# Designing a minibinder against ketosteroid isomerase

Ketosteroid isomerase from Pseudomonas is an enzyme that moves a double bond within steroids. The site considered here is a beta strand and the helix beside it.

Target sequence: MNGQANFEFAQDFLQKLGSGDAEALALLFAENANWEIAGDVGALPWLGKQQGKEAIVNFVRDTATLLTSESFTVQDILANEHRAMILGALASRVNATGKLIETSFVLVLEISNGLISSFKMLEDTFAVSQAARG

Starting minibinder, 76 residues: MKKLKVRNISDVSPEEVEEFFEELLKKHFGEGSKFYIEDGNIEVFVEDKEEFIEALEEMQKEYKKPMFFIVREVEQ

Folding the sequences together gives this model.
């Protein structure tokens, strides 16, 4: 059950992300997983490319410190034997600037041997940069 | 009418989720709108999914604690 299993994996991932359980999230990643949230690298600490499961732990901790989440809604999940894609929208206020990030997003989870081998987040990078830099 | 299944993914009690949805429906949808809890999911019957999501997101910004959701449209 590759497509259905990956769909269920994505739901489990979202539950752990929503609860903010960094350690539980890290267990879903391969030791050397690839990570990328493209954009204005340097504006926020998680932007750019990283490697290793530590990236998700840092992401959860840094977002809890630097952003105030105002909304997060997943609108669709699609999966096949290789990956899951999570479509949604969020609003998060940048604590340092007081400005709101509003964006649609897609999370792309490449899944191999029951673990995330590559994580990517696609979003409105202009909106993120404008809010982060003030 | 569209049937939506809504799942809360934040760390909140079932009572808080129910309170949230009662406020949402009262504030953004008049009488006749209903939700039901079934198998850990909330079911909502709405005319327009996009309108519901907009109201949901507006309520999330106003509610006293963070509430995060997965919204799925399902066959009736």
């Amino acid at each position: 059950m590759n497509g259905q299993a990956n769909f269920e994996f994505a739901q489990d991932f979202l539950q752990k992300l929503g609860s903010g359980d960094a350690e539980a999230l890290a267990l879903l990643f391969a030791e050397n997983a690839n990570w990328e949230i493209a954009g204005d690298v340097g504006a926020l600490p998680w932007l750019g490319k990283q490697q290793g499961k530590e990236a998700i732990v840092n992401f959860v901790r840094d977002t809890a410190t630097l952003l105030t989440s105002e909304s997060f809604t997943v609108q669709d999940i699609l999966a096949n034997e290789h990956r899951a894609m999570i479509l949604g929208a969020l609003a998060s206020r940048v604590n340092a600037t007081g400005k709101l990030i509003e964006t649609s997003f897609v999370l792309v989870l490449e899944i191999s041997n029951g673990l995330i081998s590559s994580f990517k987040m696609l979003e409105d990078t202009f909106a993120v940069s404008q809010a982060a830099r003030g | 009418m569209k049937k939506l299944k809504v799942r809360n993914i934040s760390d909140v009690s079932p009572e808080e989720v129910e309170e949230f949805f009662e406020e949402l429906l009262k504030k953004h949808f008049g009488e006749g709108s209903k939700f039901y809890i079934e198998d850990g999911n909330i079911e909502v019957f709405v005319e327009d999914k996009e309108e519901f999501i907009e109201a949901l997101e507006e309520m999330q910004k106003e509610y006293k604690k963070p509430m995060f959701f997965i919204v799925r449209e399902v066959e009736q």

The binder pairs a strand with the backbone of target Phe72 and Val74, flanked by contacts from a helix and a loop. All structures and binding outcomes here are computed, not measured. Each mutant is made from and compared with the working design, the best so far.

## Mutant 1

The edits are lysine 49 to threonine, lysine 61 to phenylalanine and valine 71 to isoleucine. Lys49 grazes target Gln75, Lys61 contacts target Glu70 and Glu102, and Val71 pairs backbones with target Val74.

The predicted effect is strongly negative, with no reliable binding arrangement. Phenylalanine cannot keep the salt bridge to target Glu102, which may contribute.

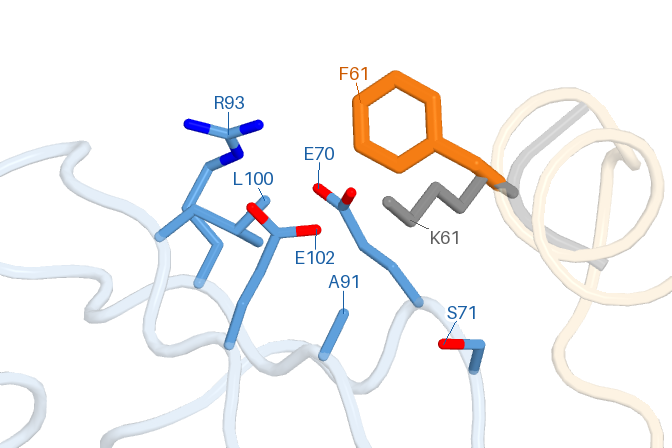
Lysine 61 to phenylalanine, overlaid near target Glu70 and Glu102, with the old side chain gray, the new orange and target residues blue. Only one of the repeated predictions is pictured each time, with dashes for its possible hydrogen bonds; some don't hold up in repeat predictions, and the text doesn't count them.

## Mutant 2

Glutamate 57 to lysine accompanies valine 71 to isoleucine. Glu57 brushes target Ser71, Thr73, Gln75 and Ala89, while Val71 pairs with target Val74.

The prediction is sharply negative. The binder sits differently: Lys57 has no lasting contact, and Ile71 hydrogen-bonds through backbone to target Gln15, suggesting disrupted strand pairing.

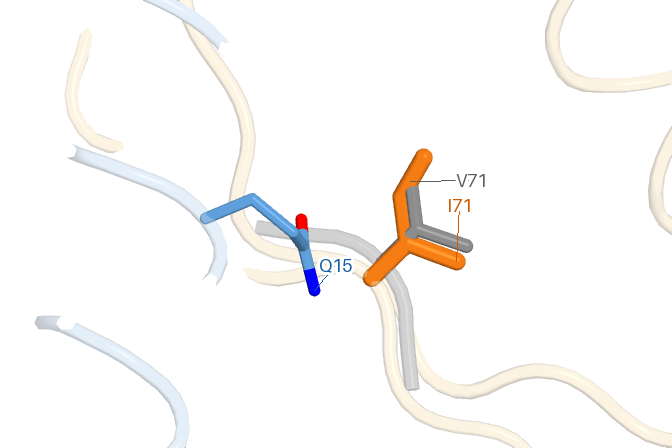
Valine 71 to isoleucine, overlaid near target Gln15.

## Mutant 3

This mutant changes phenylalanine 68 to aspartate and phenylalanine 69 to leucine. Phe68 rests against target Gly18, Ser69 and Phe72, and Phe69 supplies backbone pairing.

A large negative effect is predicted, leaving the binder's placement uncertain. Aspartate probably pays heavily for shedding water against a largely nonpolar patch.

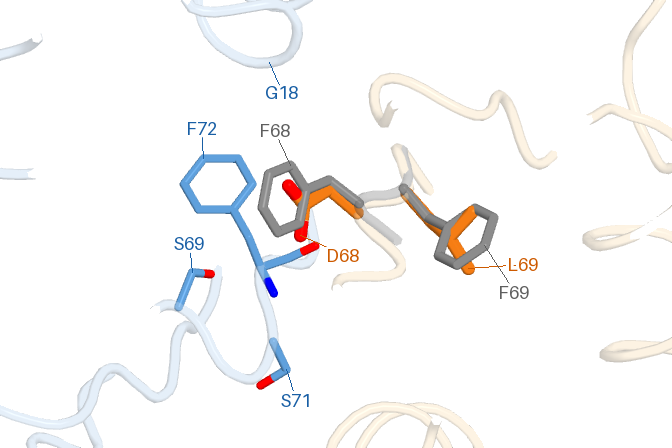
Phenylalanine 68 to aspartate and phenylalanine 69 to leucine, near target Gly18 and Phe72.

## Mutant 4

Leucine 56 to isoleucine joins phenylalanine 68 to arginine. Leu56 grazes target Thr73, and Phe68 covers the patch just described.

The predicted effect is strongly negative. Arg68 keeps only target Phe72, and binder Ile9 loses target Gly18. New hydrogen bonds elsewhere apparently cannot offset poorer packing.

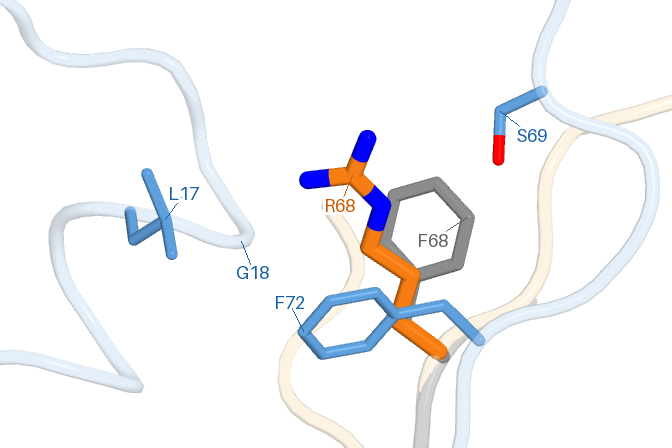
Phenylalanine 68 to arginine, near target Gly18, Ser69 and Phe72.

## Mutant 5

Next come arginine 7 to leucine and glutamate 57 to arginine. Arg7 hydrogen-bonds to target Gln15, while Glu57 skims the target's sheet.

The prediction is markedly negative. Arg57 leans on target Ala89, but Leu7 only grazes target Gln11, and binder Ile9 and Lys61 lose some packing. Leucine's inability to replace the hydrogen bond may matter.

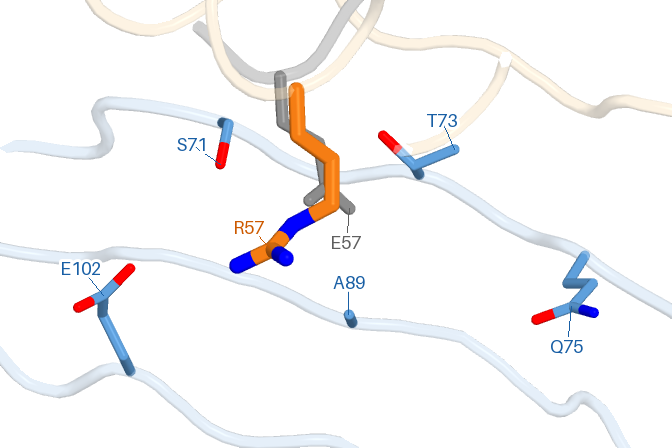
Glutamate 57 to arginine, near target Thr73 and Ala89.

## Mutant 6

The edits are lysine 64 to proline and proline 66 to asparagine. Neither original loop residue holds a target contact.

The predicted effect is positive, and both edits enter the working design. Asn66 merely brushes target Ser69, so the benefit may lie in how relocating the proline shapes the loop before the pairing strand.

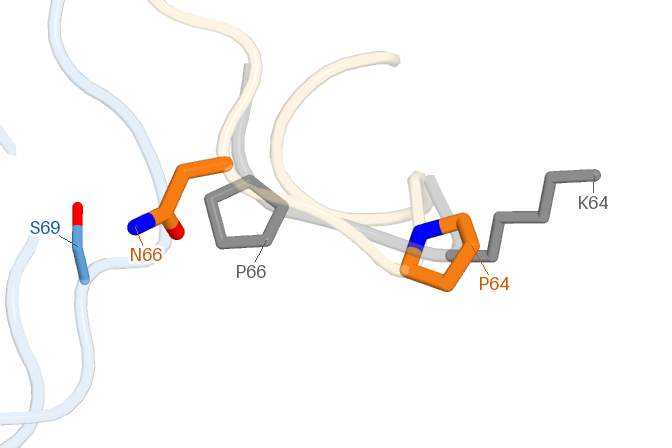
Lysine 64 to proline and proline 66 to asparagine, with target Ser69.

## Mutant 7

Isoleucine 9 to glutamate comes with phenylalanine 69 to valine. Ile9 nestles against target Leu14, Gln15 and Phe72, and Phe69 pairs with the target strand.

The effect is predicted to be strongly negative, and no convincing complex forms. Burying a charge at position 9 is a plausible cause.

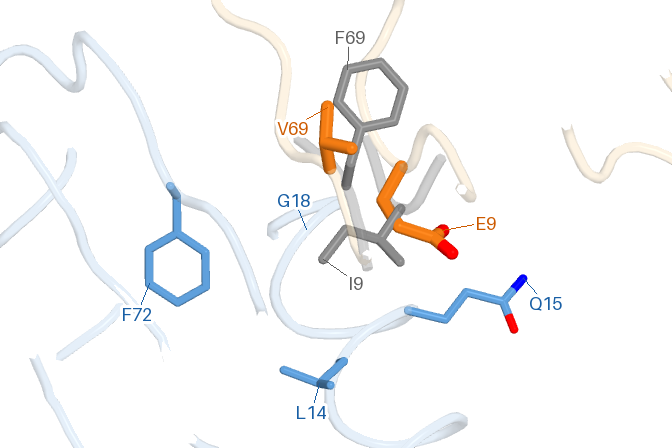
Isoleucine 9 to glutamate and phenylalanine 69 to valine, near target Leu14 and Phe72.

## Mutant 8

This mutant changes aspartate 11 to lysine and glutamate 57 to isoleucine. The originals lie against target Ser19 and Ser71, respectively.

A large negative effect is predicted. Lys11 bonds to the backbone of target Ser19, but Ile57 makes only glancing contacts. Binder Lys61 also loses its hold on target Glu70, which may outweigh the gain.

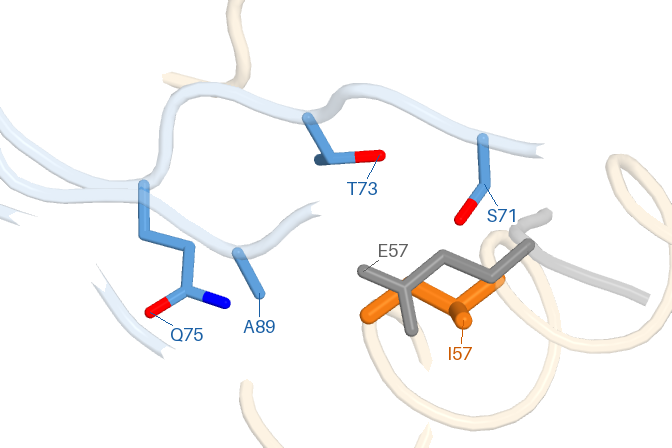
Glutamate 57 to isoleucine, near target Ser71, Thr73 and Gln75.

## Mutant 9

The edits are arginine 7 to leucine, aspartate 11 to proline and proline 64 to lysine. Arg7 hydrogen-bonds to target Gln11 and Gln15, Asp11 touches target Ser19, and Pro64 has no regular partner.

The prediction is strongly negative, with no dependable placement. Lost hydrogen bonds and altered loop shapes could both contribute.

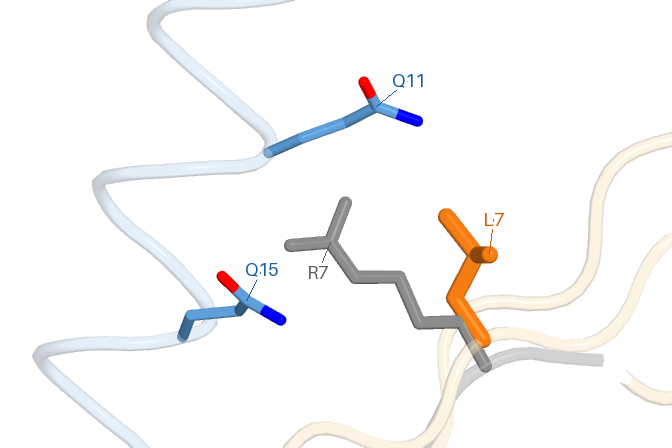
Arginine 7 to leucine, near target Gln11 and Gln15.

## Mutant 10

Tyrosine 63 to phenylalanine accompanies phenylalanine 68 to methionine. Tyr63 lacks a lasting contact, while Phe68 covers target Gly18, Ser69 and Phe72.

A positive effect is predicted, and both edits are kept. Met68 retains target Gly18 and Phe72, binder Asn66 hydrogen-bonds to target Ser69, and binder Glu57 settles against target Thr73. Flexible, nonpolar methionine may fill the patch while leaving Asn66 room, though neither edit is tested alone.

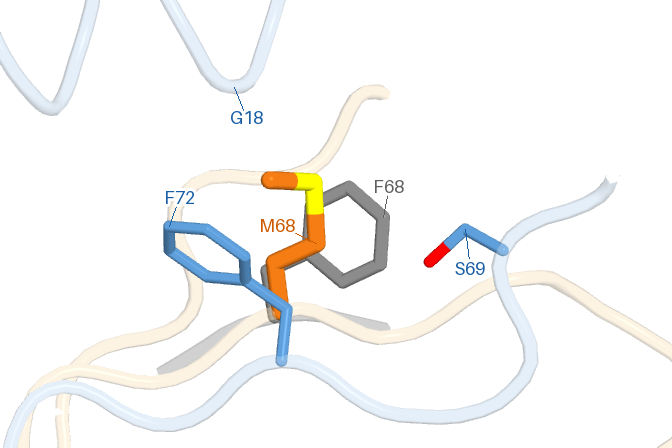
Phenylalanine 68 to methionine, near target Gly18, Ser69 and Phe72.

## Mutant 11

Next are asparagine 66 to glutamine and methionine 68 to histidine. Asn66 bonds to target Ser69, and Met68 covers target Gly18 and Phe72.

The predicted effect is negative. Both new residues hydrogen-bond to target Ser69, but His68 loses target Gly18, suggesting that nonpolar coverage matters more here.

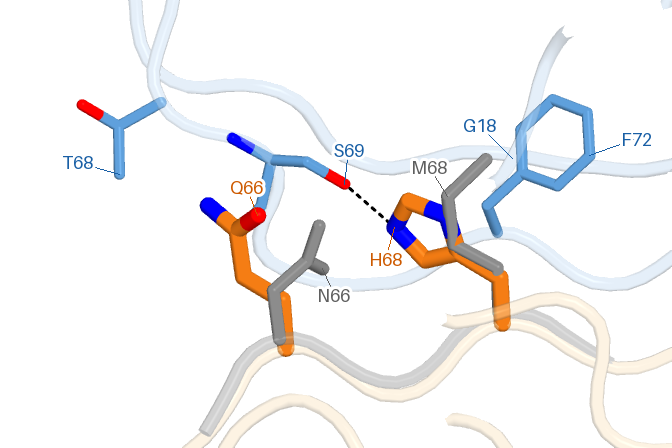
Asparagine 66 to glutamine and methionine 68 to histidine, near target Ser69 and Phe72.

## Mutant 12

This mutant changes arginine 7 to serine and glutamine 60 to tyrosine. Arg7 hydrogen-bonds to target Gln15, and Gln60 to target Thr73 and the backbone of target Phe72.

The prediction is sharply negative. Ser7 loses touch with the target, and Tyr60 keeps target Thr73 but drops the backbone bond. Serine probably lacks the reach, and tyrosine the amide geometry, of the originals.

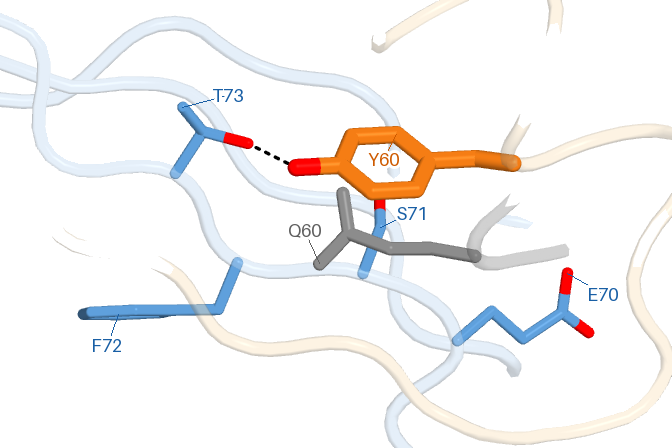
Glutamine 60 to tyrosine, near target Ser71, Phe72 and Thr73.

## Mutant 13

The edits are isoleucine 53 to asparagine, glutamate 57 to glutamine and valine 71 to leucine. The originals contact target Gln75, Thr73 and Val74, respectively.

Together they have a negative predicted effect. Asn53 and Leu71 keep their partners, but Gln57 loses target Thr73. Binder Arg72 leaves target Phe7, and binder Glu58 approaches target Glu102, possibly adding repulsion.

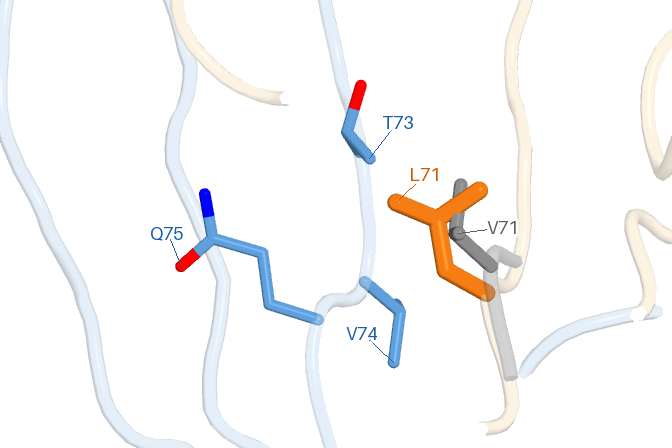
Valine 71 to leucine, near target Thr73, Val74 and Gln75.

## Mutant 14

Glutamate 43 to isoleucine joins glutamate 57 to isoleucine and lysine 65 to valine. Only Glu57 has a regular partner, target Thr73.

The predicted effect is about neutral, so the working design stands. Ile57 skims the sheet, while binder Asn66 gains packing against target Ser69. Isoleucine 57 therefore seems tolerable here, unlike the combination in mutant 8.

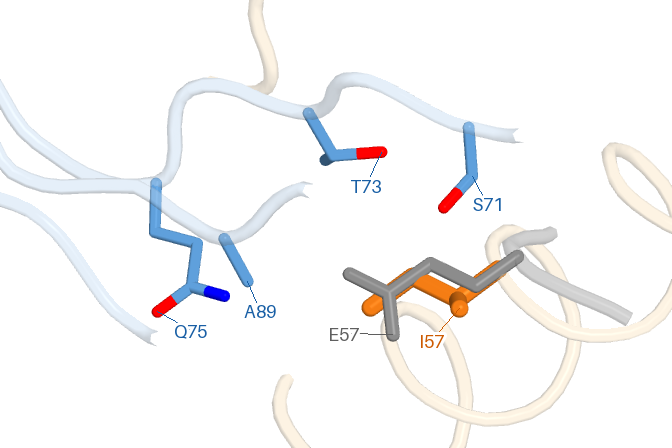
Glutamate 57 to isoleucine, near target Thr73, Gln75 and Ala89.

## Mutant 15

The edits are glutamate 31 to glycine, glutamate 43 to isoleucine and methionine 59 to phenylalanine. None of the originals consistently touches the target.

The predicted effect is positive, and all three are carried forward. The replacements make no lasting contacts either. Elsewhere, binder Ile9 and Glu57 gain hydrogen bonds to target Gln15 and Gln75, respectively, while other bonds disappear. Contacts offer no clear explanation, though the binder's own fold may benefit.

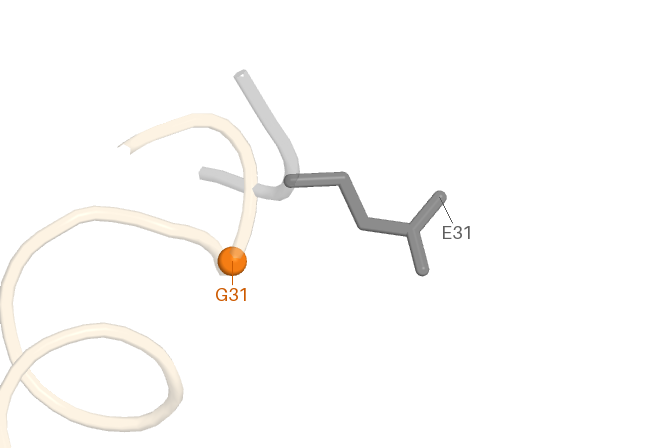
Glutamate 31 to glycine, with no target residue close enough to draw.

## Mutant 16

Lysine 61 to leucine comes with valine 71 to asparagine. Lys61 engages target Glu70 and Glu102, and Val71 pairs with target Val74.

A strongly negative effect is predicted, with no trustworthy arrangement. Leucine cannot form the salt bridge and asparagine favors strands less than valine, so either could be responsible.

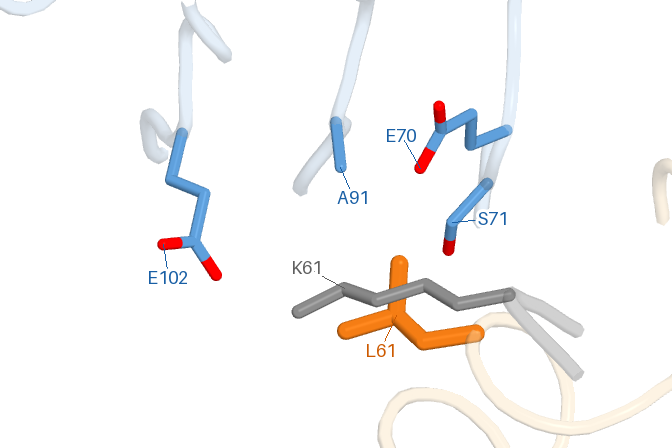
Lysine 61 to leucine, near target Glu70 and Glu102.

## Mutant 17

This mutant changes isoleucine 9 to tryptophan and glutamate 57 to aspartate. Ile9 fits against target Leu14, Gln15 and Gly18, and Glu57 reaches target Thr73 and Gln75.

The prediction is strongly negative, leaving the placement unresolved. Tryptophan may be too bulky, and aspartate too short.

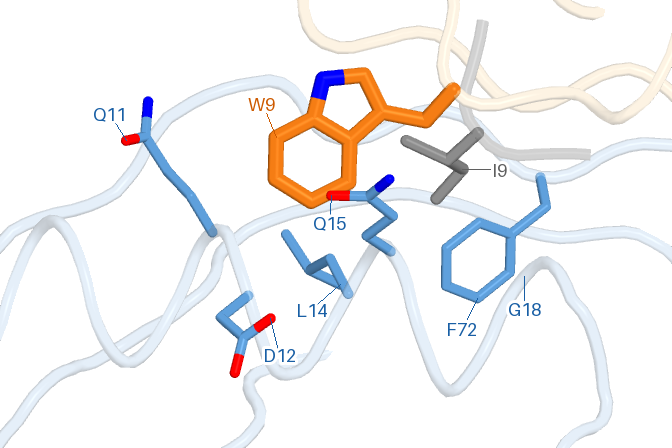
Isoleucine 9 to tryptophan, near target Leu14, Gln15 and Gly18.

## What the predictions favor

Mutant 15 is the best design, combining its edits with those of mutants 6 and 10. It is predicted to be far better than the start, with a confidently modelled interface.

Final sequence: MKKLKVRNISDVSPEEVEEFFEELLKKHFGGGSKFYIEDGNIIVFVEDKEEFIEALEEFQKEFPKNMMFIVREVEQ

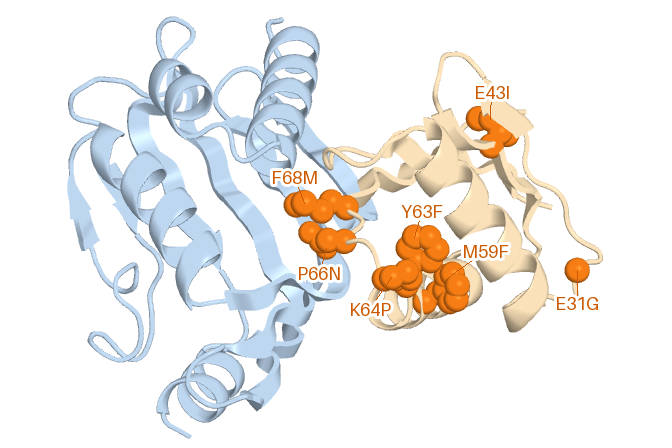
The final complex, with the target pale blue, the binder pale orange and side chains that differ from the start as orange spheres.

The predictions favor a binder strand whose Phe69 and Val71 pair with the target backbone across Phe72 and Val74. Beside it, medium-sized nonpolar side chains at binder Ile9, Met68 and Ile70 cover target Leu14, Gly18, Phe72 and Val74. Binder Ile53 and Arg72 add packing against target Gln75 and Phe7.

Around this core, they favor polar groups with suitable reach: Arg7 to target Gln15, Gln60 to target Phe72 and Thr73, Asn66 to target Ser69, and positively charged Lys61 to target Glu102. Binder Glu57 reaches target Gln75 but appears more replaceable.

Since edits always come in groups, individual blame is tentative. Still, the predictions argue against charge or great bulk at binder position 9, polar or charged residues at 68, positive charge at 57, and removing Arg7, Gln60 or Lys61. They favor keeping the core's chemistry while adjusting the loops and scaffold around it.